**Reading an Arginine-Rich Protein Surface with a Three-Helix Minibinder**

Some protein surfaces ask two things of a partner at once. The site considered here, on a DUF559 domain-containing protein from Labrys, is crowded with arginine and lysine, whose positive charges are costly to bury without compensation. Among them lie a short greasy stretch of strand and several aromatic rings, which prefer to be covered by apolar or aromatic groups. A binder must therefore settle, position by position, whether to answer charge, offer a polar group or supply a greasy surface.

The binder is an 88-residue minibinder of three helices. Every structure and every effect described below is computed by a structure prediction model, and none has been confirmed by experiment.

Target sequence: MEDPRPYRYSSRKFARERRRLMTKSESMLWWELRSGGVGVKFRRQMPIGPYTVDFASHEVALVVEVDGRTHENEEAAAYDRERQAWLERQGWRVLRLPDDLVIGSLQLAVDRIKAPCVRLTK

Starting binder sequence: SEEEKELKEEIEKIKKFIKKLKKLLEEYPDDKEIVEKIADGVDAAYIALEEAMIASKKSEELKKYKKKILKLYDILEDIQERLEELEQ

In silico complex, binder last:
């Protein structure tokens, strides 16, 4: 009776990206986003289709990603471009923030998120 | 409208499913196999809520369901946070 077998609502099977601890930069940004620093609700580690994104807001259809060392590898860069293109086809705008920006100038990173949130909440 | 009836029914199904996940996690937090299946259910619920959100945007009549869908996202997020605590 307590068997939580997969339900029929899982009509699409996606490989679930493993939940992981947030990086320092992601944690710093999350505390700003969680405290209402940008005026709209964000969710962290949010599944969208086959992907899990760092942060997303349904209210403004905005994904925010903190980029670490993805540019060290051309194959990884191509994967990120394909992932972003897929998200955009689903109606999401994707904002990518460098890791160093979040750590070194957190308020500037927050301000870059605020700008599209104001324009998209009309 | 038929679209409104269908969306309302789907939202209610999702709500019941999420409540079942929450109850199972409260009853069996130490059962590793059950907790893993709850995590799979959380993934399924996120997919269903995404589809419901897309449907809610198809007309002015359906936009009133956005708040209900967002409240279900809130509950699902609480379940996910609890699952993360158990993994520590």
């Amino acid at each position: 009776m307590e068997d939580p077998r997969p339900y029929r609502y899982s009509s699409r099977k996606f490989a679930r990206e493993r939940r992981r601890l947030m990086t320092k930069s992601e944690s710093m940004l999350w505390w700003e986003l969680r405290s209402g620093g940008v005026g709209v609700k964000f969710r962290r580690q949010m599944p969208i289709g086959p992907y899990t994104v760092d942060f997303a807001s349904h209210e403004v259809a905005l994904v925010v990603e903190v980029d670490g060392r993805t540019h060290e590898n051309e194959e990884a860069a191509a994967y990120d471009r394909e992932r972003q293109a897929w998200l955009e086809r689903q109606g999401w705008r994707v904002l990518r923030l460098p890791d160093d920006l979040v750590i070194g100038s957190l308020q500037l990173a927050v301000d870059r998120i605020k700008a599209p949130c104001v324009r998209l909440t009309k | 409208s038929e679209e409104e009836k269908e969306l309302k029914e789907e939202i209610e199904k999702i709500k019941k499913f999420i409540k079942k996940l929450k109850k199972l996690l409260e009853e069996y937090p130490d059962d590793k196999e059950i907790v893993e299946k709850i995590a799979d259910g959380v993934d399924a619920a996120y997919i269903a809520l995404e589809e419901a959100m897309i449907a809610s945007k198809k007309s002015e009549e359906l936009k009133k369901y956005k708040k209900k869908i967002l409240k279900l996202y809130d509950i699902l997020e609480d379940i996910q946070e609890r699952l993360e605590e158990l993994e520590q």

On the target, the positive charge comes from Lys13, Arg16, Arg19, Lys41, Arg43 and Arg44, and the greasy strand is Met46, Pro47 and Ile48. In the starting model, the third binder helix sets Asp74 and Glu77 against target Arg43, and Glu81 against target Arg44. Binder Tyr46, on the second helix, lies against target Pro47, while binder Met53, Leu70 and Tyr73 gather around target His58. This starting binder is the first reference.

The first design carries Asp43→Glu/Met53→Leu on the second helix and Gln80→Arg on the third. Placed in the reference, these substitutions are predicted to shift binding to the target favorably, and by a large margin. Gln80 had rested on target Arg19; Arg80 instead hydrogen-bonds to the backbone of target Arg44 and Gln45. Glu43 only grazes target Arg16, as Asp43 did, and Leu53 touches His58 more lightly than Met53. The pose also moves, bringing Tyr46 onto target Met46. The new polar contacts at position 80 may contribute, but the three changes are not separated. All three pass into the new reference.

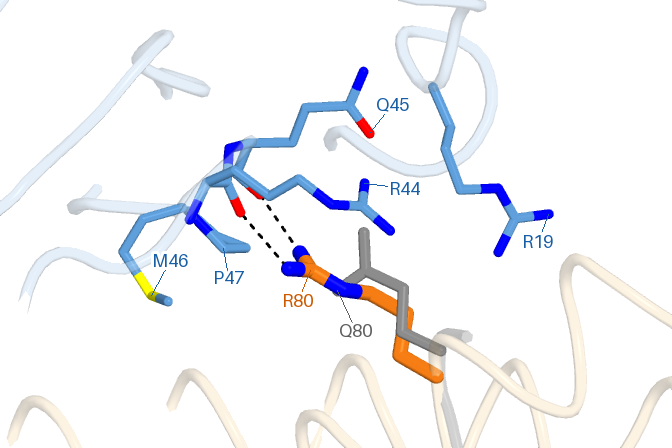
Binder substitution Gln80→Arg, with the old side chain in gray, the new one in orange and target residues Arg19, Arg44, Gln45, Met46 and Pro47 in blue. Only one of the repeated predictions is pictured each time, with dashes for its possible hydrogen bonds; the text goes by what most predictions agree on, which may be fewer bonds.

The next design combines Asp40→Gln/Tyr46→Met on the second helix with Leu70→Gln on the third. The variant's predicted affinity for the target decreases sharply. In the reference, Tyr46 covers target Met46 and Pro47, Leu70 lies against target His58 and Glu59, and Asp40 has no steady partner. The model cannot place the variant with confidence, so its new contacts cannot be read. Exchanging apolar Leu70 for a polar amide may cost packing, though the loss belongs to the set. The reference stands.

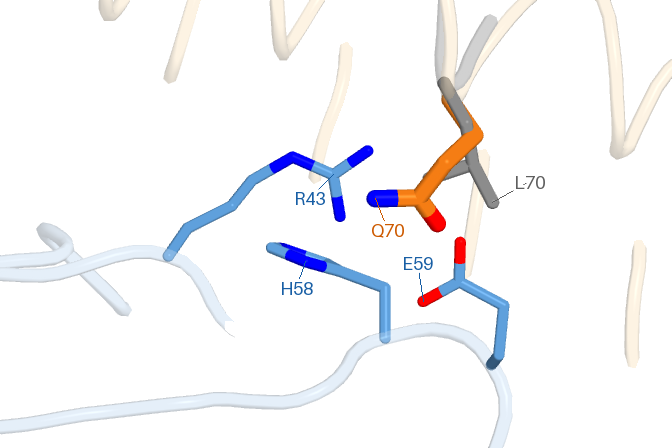
Binder substitution Leu70→Gln, laid onto the earlier pose, near target residues Arg43, His58 and Glu59.

Three neighbors on the third helix change next: Asp74→Glu/Glu77→Arg/Arg80→His. Carrying them, the complex is predicted to be far less stable than the reference. Before the change, Asp74 forms a salt bridge with target Arg43, Glu77 lies against the same arginine, and Arg80 bonds to the backbone of Arg44 and Gln45. No reliable arrangement emerges afterwards. Arg77 would put positive charge beside target Arg43, a likely source of repulsion. The earlier side chains are kept.

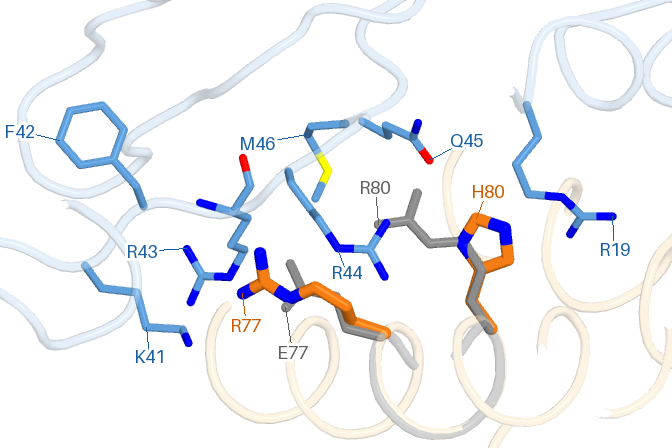
Binder substitutions Arg80→His and Glu77→Arg, laid onto the earlier pose, near target residues Arg19, Lys41, Arg43, Arg44 and Gln45.

Another design pairs Glu43→Ala/Leu53→Met on the second helix with Glu77→Arg on the third. Scored against the reference, the predicted verdict is a large loss. Glu43 and Leu53 make only light contact with target Arg16 and His58 in the reference, whereas Glu77 sits squarely against target Arg43. The variant's pose is uncertain. The same clash of like charges at position 77 is a reasonable suspicion, but the companions are not excluded. None of the three is adopted.

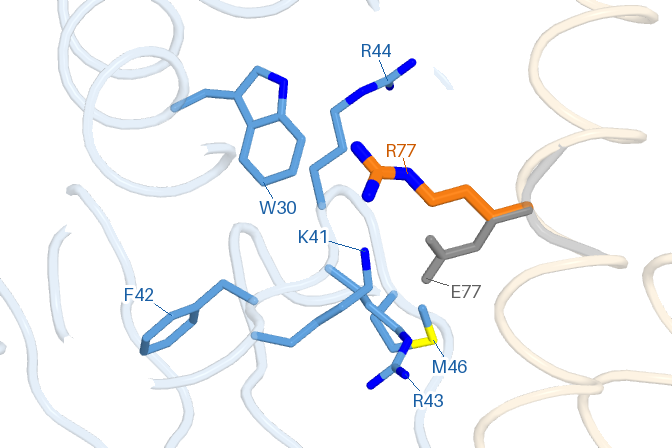
Binder substitution Glu77→Arg, laid onto the earlier pose, near target residues Trp30, Lys41, Arg43, Arg44 and Met46.

Here Tyr46→Trp on the second helix is examined with Glu77→Lys/Glu81→Val on the third. Binding to the target is predicted to be greatly diminished by the set. Tyr46 had covered target Met46 and Pro47, Glu77 had met Arg43, and Glu81 had formed a salt bridge with Arg44. The model offers no dependable replacement for these contacts. Together, the two changes on the third helix remove two negative charges and add a positive one opposite arginines, which may explain much of the loss. The reference is unchanged.

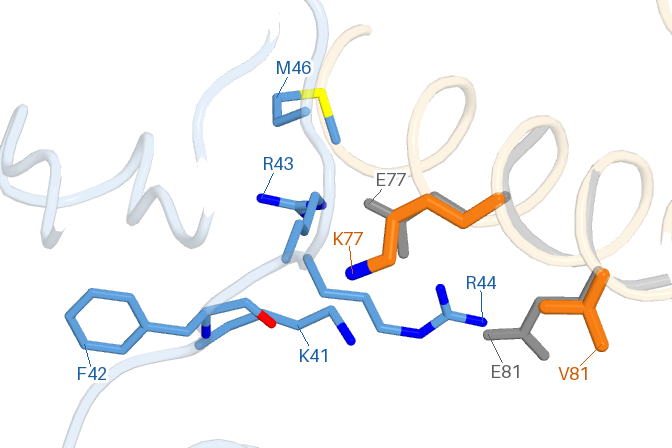
Binder substitutions Glu77→Lys and Glu81→Val, laid onto the earlier pose, near target residues Lys41, Arg43, Arg44 and Met46.

Asp40→Glu/Tyr46→Phe on the second helix, joined by Glu77→Arg on the third, make predicted binding much weaker. Asp40 has no steady contact to lose at this stage. Tyr46 covers target Met46 and Pro47, and Glu77 lies on target Arg43; neither contact can be traced in the variant, whose placement is unsure. Positive charge at position 77 again faces Arg43 and may be unfavorable, although the effect of removing the tyrosine hydroxyl is not isolated. The reference carries on as before.

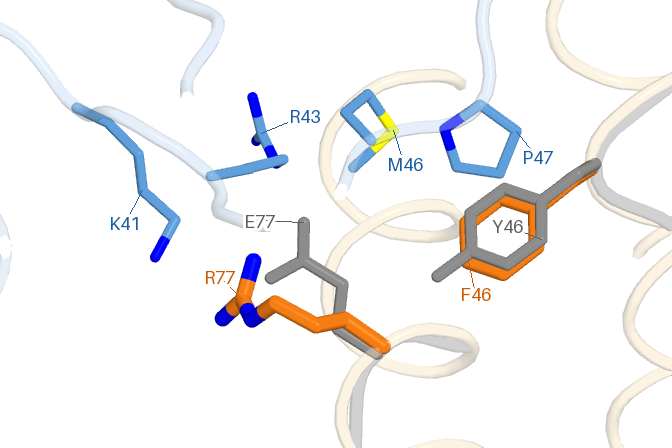
Binder substitutions Glu77→Arg and Tyr46→Phe, laid onto the earlier pose, near target residues Lys41, Arg43, Met46 and Pro47.

The next design changes two positions on the third helix, Glu77→His/Arg80→Gln. Placed in the reference, the pair is predicted to shift binding to the target favorably, a clear gain. Where Glu77 touched only Arg43, His77 lies against target Trp30, Arg43 and Met46 and hydrogen-bonds to the backbone of Arg44. Gln80 keeps the bonds to the backbone of Arg44 and Gln45 and adds one to Arg19. As the pose shifts, binder Asp40 gains a salt bridge with target Lys13, and the backbone of Leu70 bonds to Arg43. The aromatic ring of His77 plausibly suits Trp30 and Met46, but the pair must share the credit. Both substitutions enter the reference, returning position 80 to its starting glutamine.

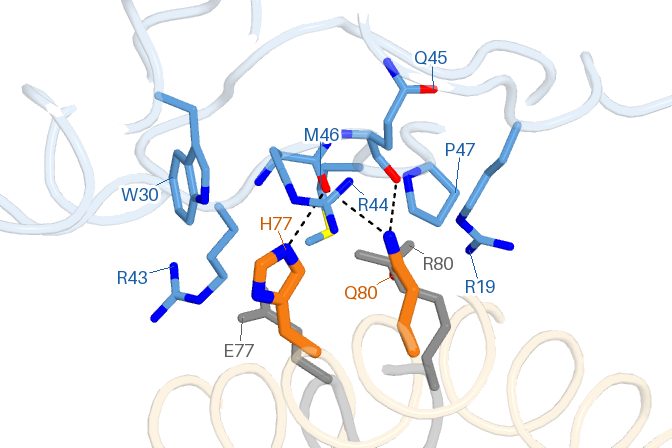
Binder substitutions Arg80→Gln and Glu77→His near target residues Arg19, Trp30, Arg43, Arg44, Gln45 and Met46.

Against this new reference comes Glu43→Ser on the second helix with His77→Asp/Gln80→Tyr on the third. The variant's predicted affinity for the target decreases sharply. Glu43 now forms salt bridges with target Arg16 and Arg19, His77 covers Trp30, Arg43 and Met46, and Gln80 bonds to Arg19 and to the backbone of Arg44 and Gln45. The variant has no trustworthy pose. Serine cannot supply the negative charge that Glu43 offers the two arginines, one possible cause among three changes. The reference remains.

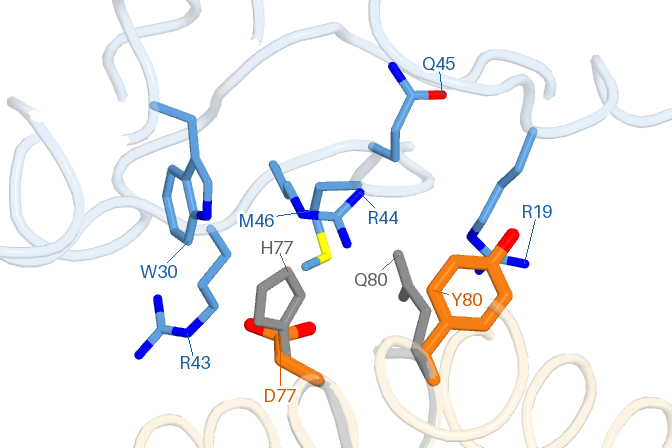
Binder substitutions Gln80→Tyr and His77→Asp, laid onto the earlier pose, near target residues Arg19, Trp30, Arg43, Arg44, Gln45 and Met46.

Glu10→Arg, on the first helix, is joined with Tyr46→Phe, on the second. Carrying both, the complex is predicted to be far less stable than the reference. This time the pose can be read. Arg10 loses Glu10's contact with target Tyr7. Phe46 still covers target Met46 and Pro47 but no longer touches Arg19, and Gln80 loses its bonds to Arg19 and to the backbone of Arg44. Loss of the tyrosine's polar hydroxyl may weaken the surroundings of Arg19, though Glu10→Arg may also matter. Neither change is retained.

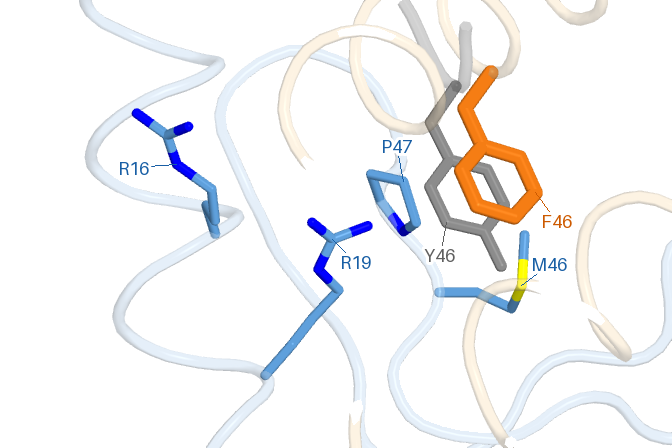
Binder substitution Tyr46→Phe near target residues Arg16, Arg19, Met46 and Pro47.

Phe17→Tyr on the first helix is now combined with Tyr46→Pro/Glu50→Lys on the second. Scored against the reference, the predicted verdict is a large loss. Phe17 rests on target Pro4, Tyr46 on Arg19, Met46 and Pro47, and Glu50 on Ile48, with a hydrogen bond to the backbone of Gly49. No confident placement replaces this arrangement. Proline is poorly tolerated within a helix, so position 46 is a likely weak point, but the other two changes remain possible contributors. The reference keeps its original residues.

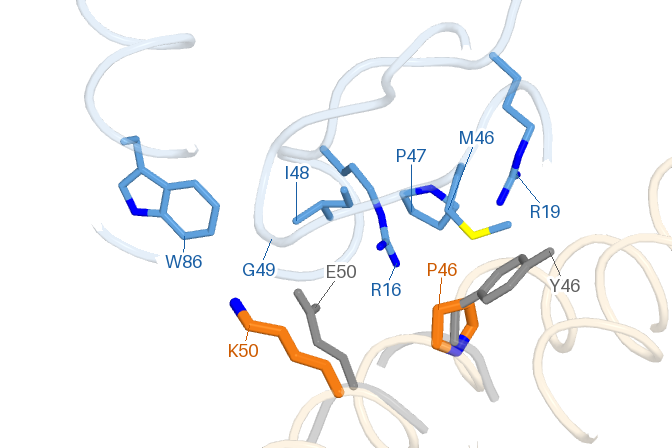
Binder substitutions Glu50→Lys and Tyr46→Pro, laid onto the earlier pose, near target residues Arg19, Met46, Pro47, Ile48 and Gly49.

Here Glu43→Asp/Ala45→Gly on the second helix and Gln80→Tyr on the third are examined. Binding to the target is predicted to be greatly diminished by them. Glu43 had bridged Arg16 and Arg19, and Gln80 had bonded to Arg19 and the backbone beyond it; Ala45 has no steady target contact. The altered complex is not placed reliably. Aspartate keeps the charge of Glu43 but is shorter, and may reach the arginines less well. The reference holds.

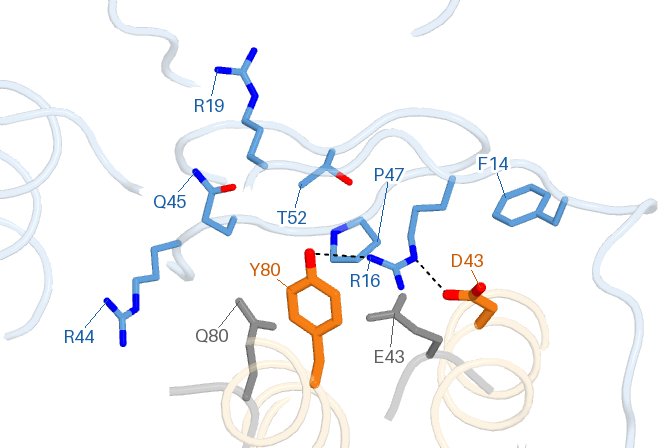
Binder substitutions Gln80→Tyr and Glu43→Asp near target residues Arg16, Arg19, Arg44, Gln45 and Pro47.

Lys20→Glu, Tyr46→Phe and His77→Arg, one on each helix, make predicted binding much weaker. Lys20 has no steady partner on the target. Tyr46 covers Arg19, Met46 and Pro47, while His77 meets Trp30, Arg43 and Met46 and bonds to the backbone of Arg44. The new pose is too uncertain to interpret. Arg77 would bring full positive charge toward Arg43, a probable but unisolated cost. His77 and its companions stay.

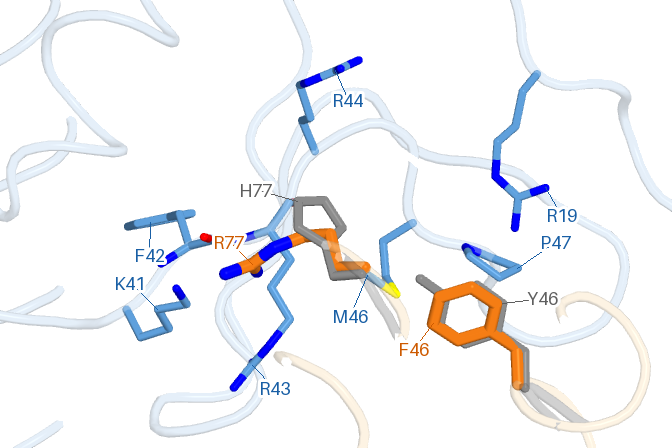
Binder substitutions His77→Arg and Tyr46→Phe, laid onto the earlier pose, near target residues Arg19, Arg43, Arg44, Met46 and Pro47.

Glu43→Lys/Ala45→Ile on the second helix accompany Leu70→Phe on the third. Placed in the reference, the set is predicted to shift binding to the target strongly and unfavorably. Glu43 had salt-bridged Arg16 and Arg19, and Leu70 had packed against His58 and Glu59 while its backbone bonded to Arg43. Ala45 made no steady contact. These interactions have no confident successor. Lys43 reverses the charge facing two arginines, the plainest suspect, while the bulkier Phe70 remains untested on its own. The reference is not altered.

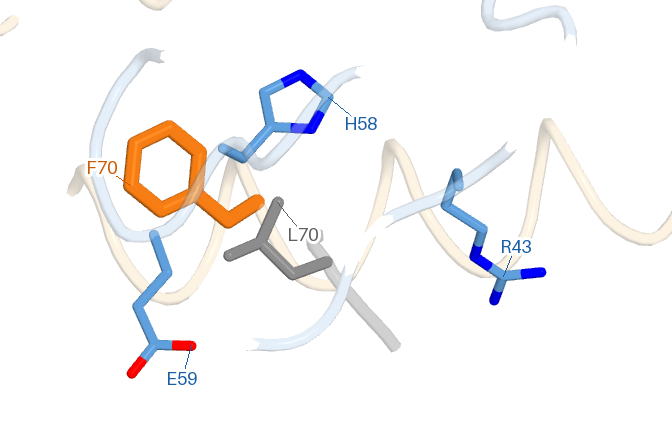
Binder substitution Leu70→Phe near target residues Arg43, His58 and Glu59.

A further design carries Lys20→Glu on the first helix, Glu43→Ser on the second and Gln80→Tyr on the third. The variant's predicted affinity for the target decreases sharply. Lys20 had no steady target contact, but Glu43 bridged Arg16 and Arg19, and Gln80 bonded to Arg19 and to the backbone of Arg44 and Gln45. The model does not settle on a pose. Tyr80 is larger than glutamine and lacks its amide, so it may not reproduce those polar contacts; the loss of charge at position 43 is an equal candidate. The reference persists.

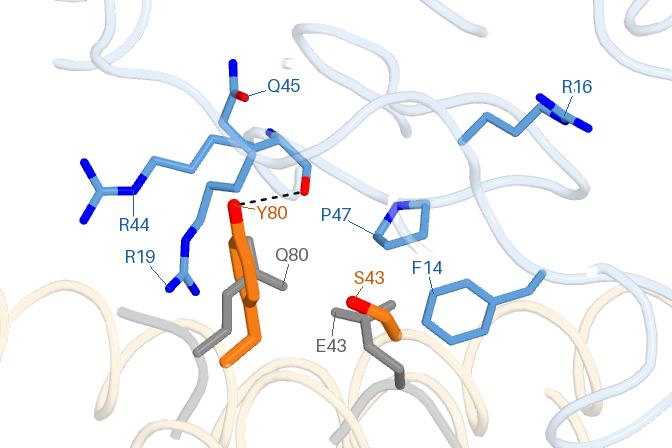
Binder substitutions Gln80→Tyr and Glu43→Ser near target residues Arg16, Arg19, Arg44, Gln45 and Pro47.

Glu10→Leu on the first helix is paired with Glu81→Ala on the third. Carrying the pair, the complex is predicted to be far less stable than the reference. Glu10 had rested on target Tyr7, and Glu81 had both packed against Arg44 and formed a salt bridge with it. The variant's contacts cannot be assigned. Alanine leaves the charge of Arg44 without this partner, a plausible reason for the loss, though Leu10 may share in it. Both glutamates are kept.

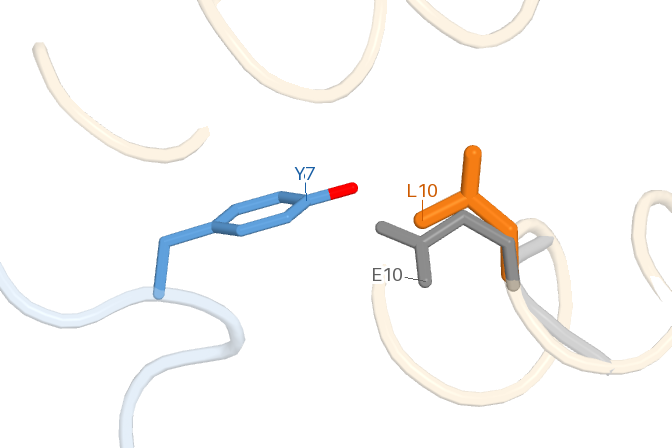
Binder substitution Glu10→Leu, laid onto the earlier pose, near target residue Tyr7.

Phe17→Tyr on the first helix now appears with Glu43→Lys/Tyr46→Phe on the second. Scored against the reference, the predicted verdict is a large loss. The pose is readable, and Tyr17 actually gains contacts: it spans target Pro4 to Tyr7 and hydrogen-bonds to the backbone of Pro4. Elsewhere, Lys43 has no steady partner, Phe46 leaves Arg19, Asp40 loses Lys13, and Gln80 loses its bonds to the backbone of Arg44 and Gln45. Reversed charge at position 43 may disturb the arginine cluster more than the new contacts repay. The reference is unmoved.

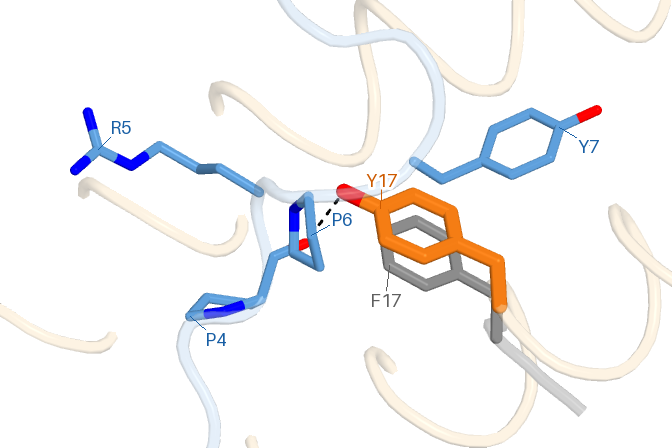
Binder substitution Phe17→Tyr near target residues Pro4, Arg5, Pro6 and Tyr7.

Here Phe17→Leu/Lys20→Leu on the first helix and Tyr46→Phe on the second are examined. Binding to the target is predicted to be greatly diminished by them. Phe17 had covered target Pro4, and Tyr46 had covered Arg19, Met46 and Pro47; Lys20 had no steady contact. The resulting pose is unreliable. Leucine keeps position 17 greasy but removes its aromatic ring, which may weaken the contact with Pro4, yet the contacts do not show which substitution dominates. The reference remains in place.

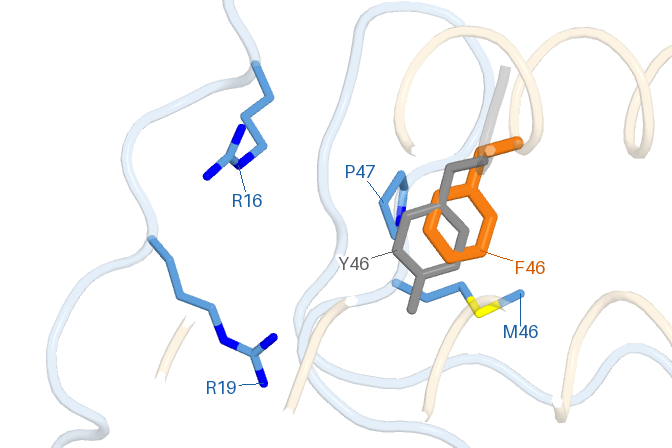
Binder substitution Tyr46→Phe near target residues Arg16, Arg19, Met46 and Pro47.

Tyr46→His on the second helix, together with Lys66→Glu on the third, makes predicted binding much weaker. Tyr46 had covered target Arg19, Met46 and Pro47, while Lys66 had only brushed His58 and Glu59. No secure pose shows what follows. Histidine is smaller and more polar than tyrosine and may cover the greasy strand less well, but Glu66 would also bring negative charge near target Glu59. The pair cannot be separated, and the reference is retained.

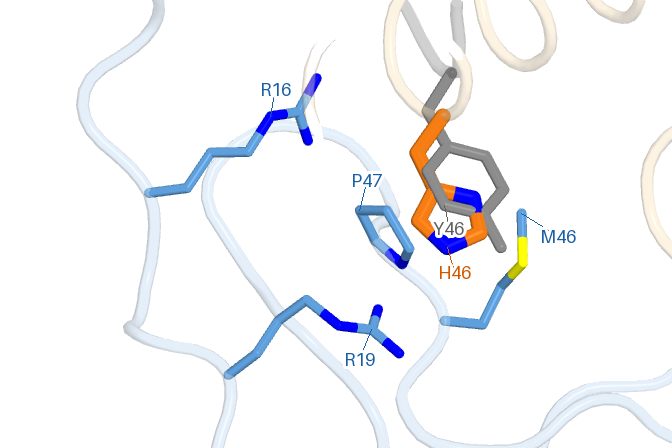
Binder substitution Tyr46→His near target residues Arg16, Arg19, Met46 and Pro47.

The best design overall is therefore the reference set by Glu77→His/Arg80→Gln. Relative to the starting binder it carries Asp43→Glu, Met53→Leu and Glu77→His, and it is predicted to bind far better.

Final binder sequence: SEEEKELKEEIEKIKKFIKKLKKLLEEYPDDKEIVEKIADGVEAAYIALEEALIASKKSEELKKYKKKILKLYDILHDIQERLEELEQ

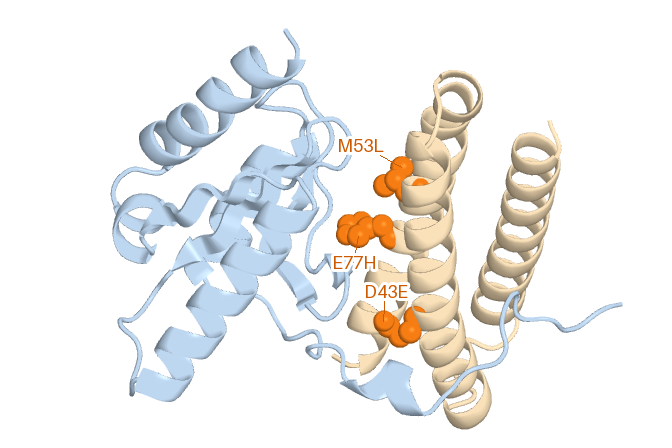
The whole final complex, with the target in pale blue, the binder in pale orange and the side chains that differ from the starting binder as orange spheres.

What does this target want from a binder? The predictions favor negative charge facing its basic residues: Asp40 toward Lys13, Glu43 toward Arg16 and Arg19, Asp74 toward Lys41 and Arg43, and Glu81 and Glu84 toward Arg44. At position 43, alanine, serine, lysine and the shorter aspartate all appear in losing sets once glutamate is in place. At position 81, valine and alanine do too.

The greasy strand favors Tyr46, which reaches Arg19 as well as Met46 and Pro47; methionine, tryptophan, phenylalanine, proline and histidine all accompany losses there. Leu70 suits the neighborhood of His58 and Glu59 better than the sets carrying glutamine or phenylalanine. At position 77, histidine is favored beside Trp30, Arg43 and Met46, while arginine and lysine are best avoided and aspartate also fares poorly. Gln80 serves Arg19 and the nearby backbone; arginine there belongs to one improved set, whereas histidine and tyrosine appear only in losses. At the edges, Phe17 on Pro4, Glu10 on Tyr7 and Glu50 beside Ile48 and Gly49 are worth keeping.

These lessons are provisional. Every design changes at least two positions, so no substitution is tested alone, and Tyr73 and Glu84 are judged from their modelled contacts only. The Tyr17 design adds a caution: more contacts at one position do not ensure a better predicted complex. The safest course the predictions support is to keep the acidic side chains facing the arginines, keep Tyr46 over the strand, and avoid adding positive charge where the target already has plenty.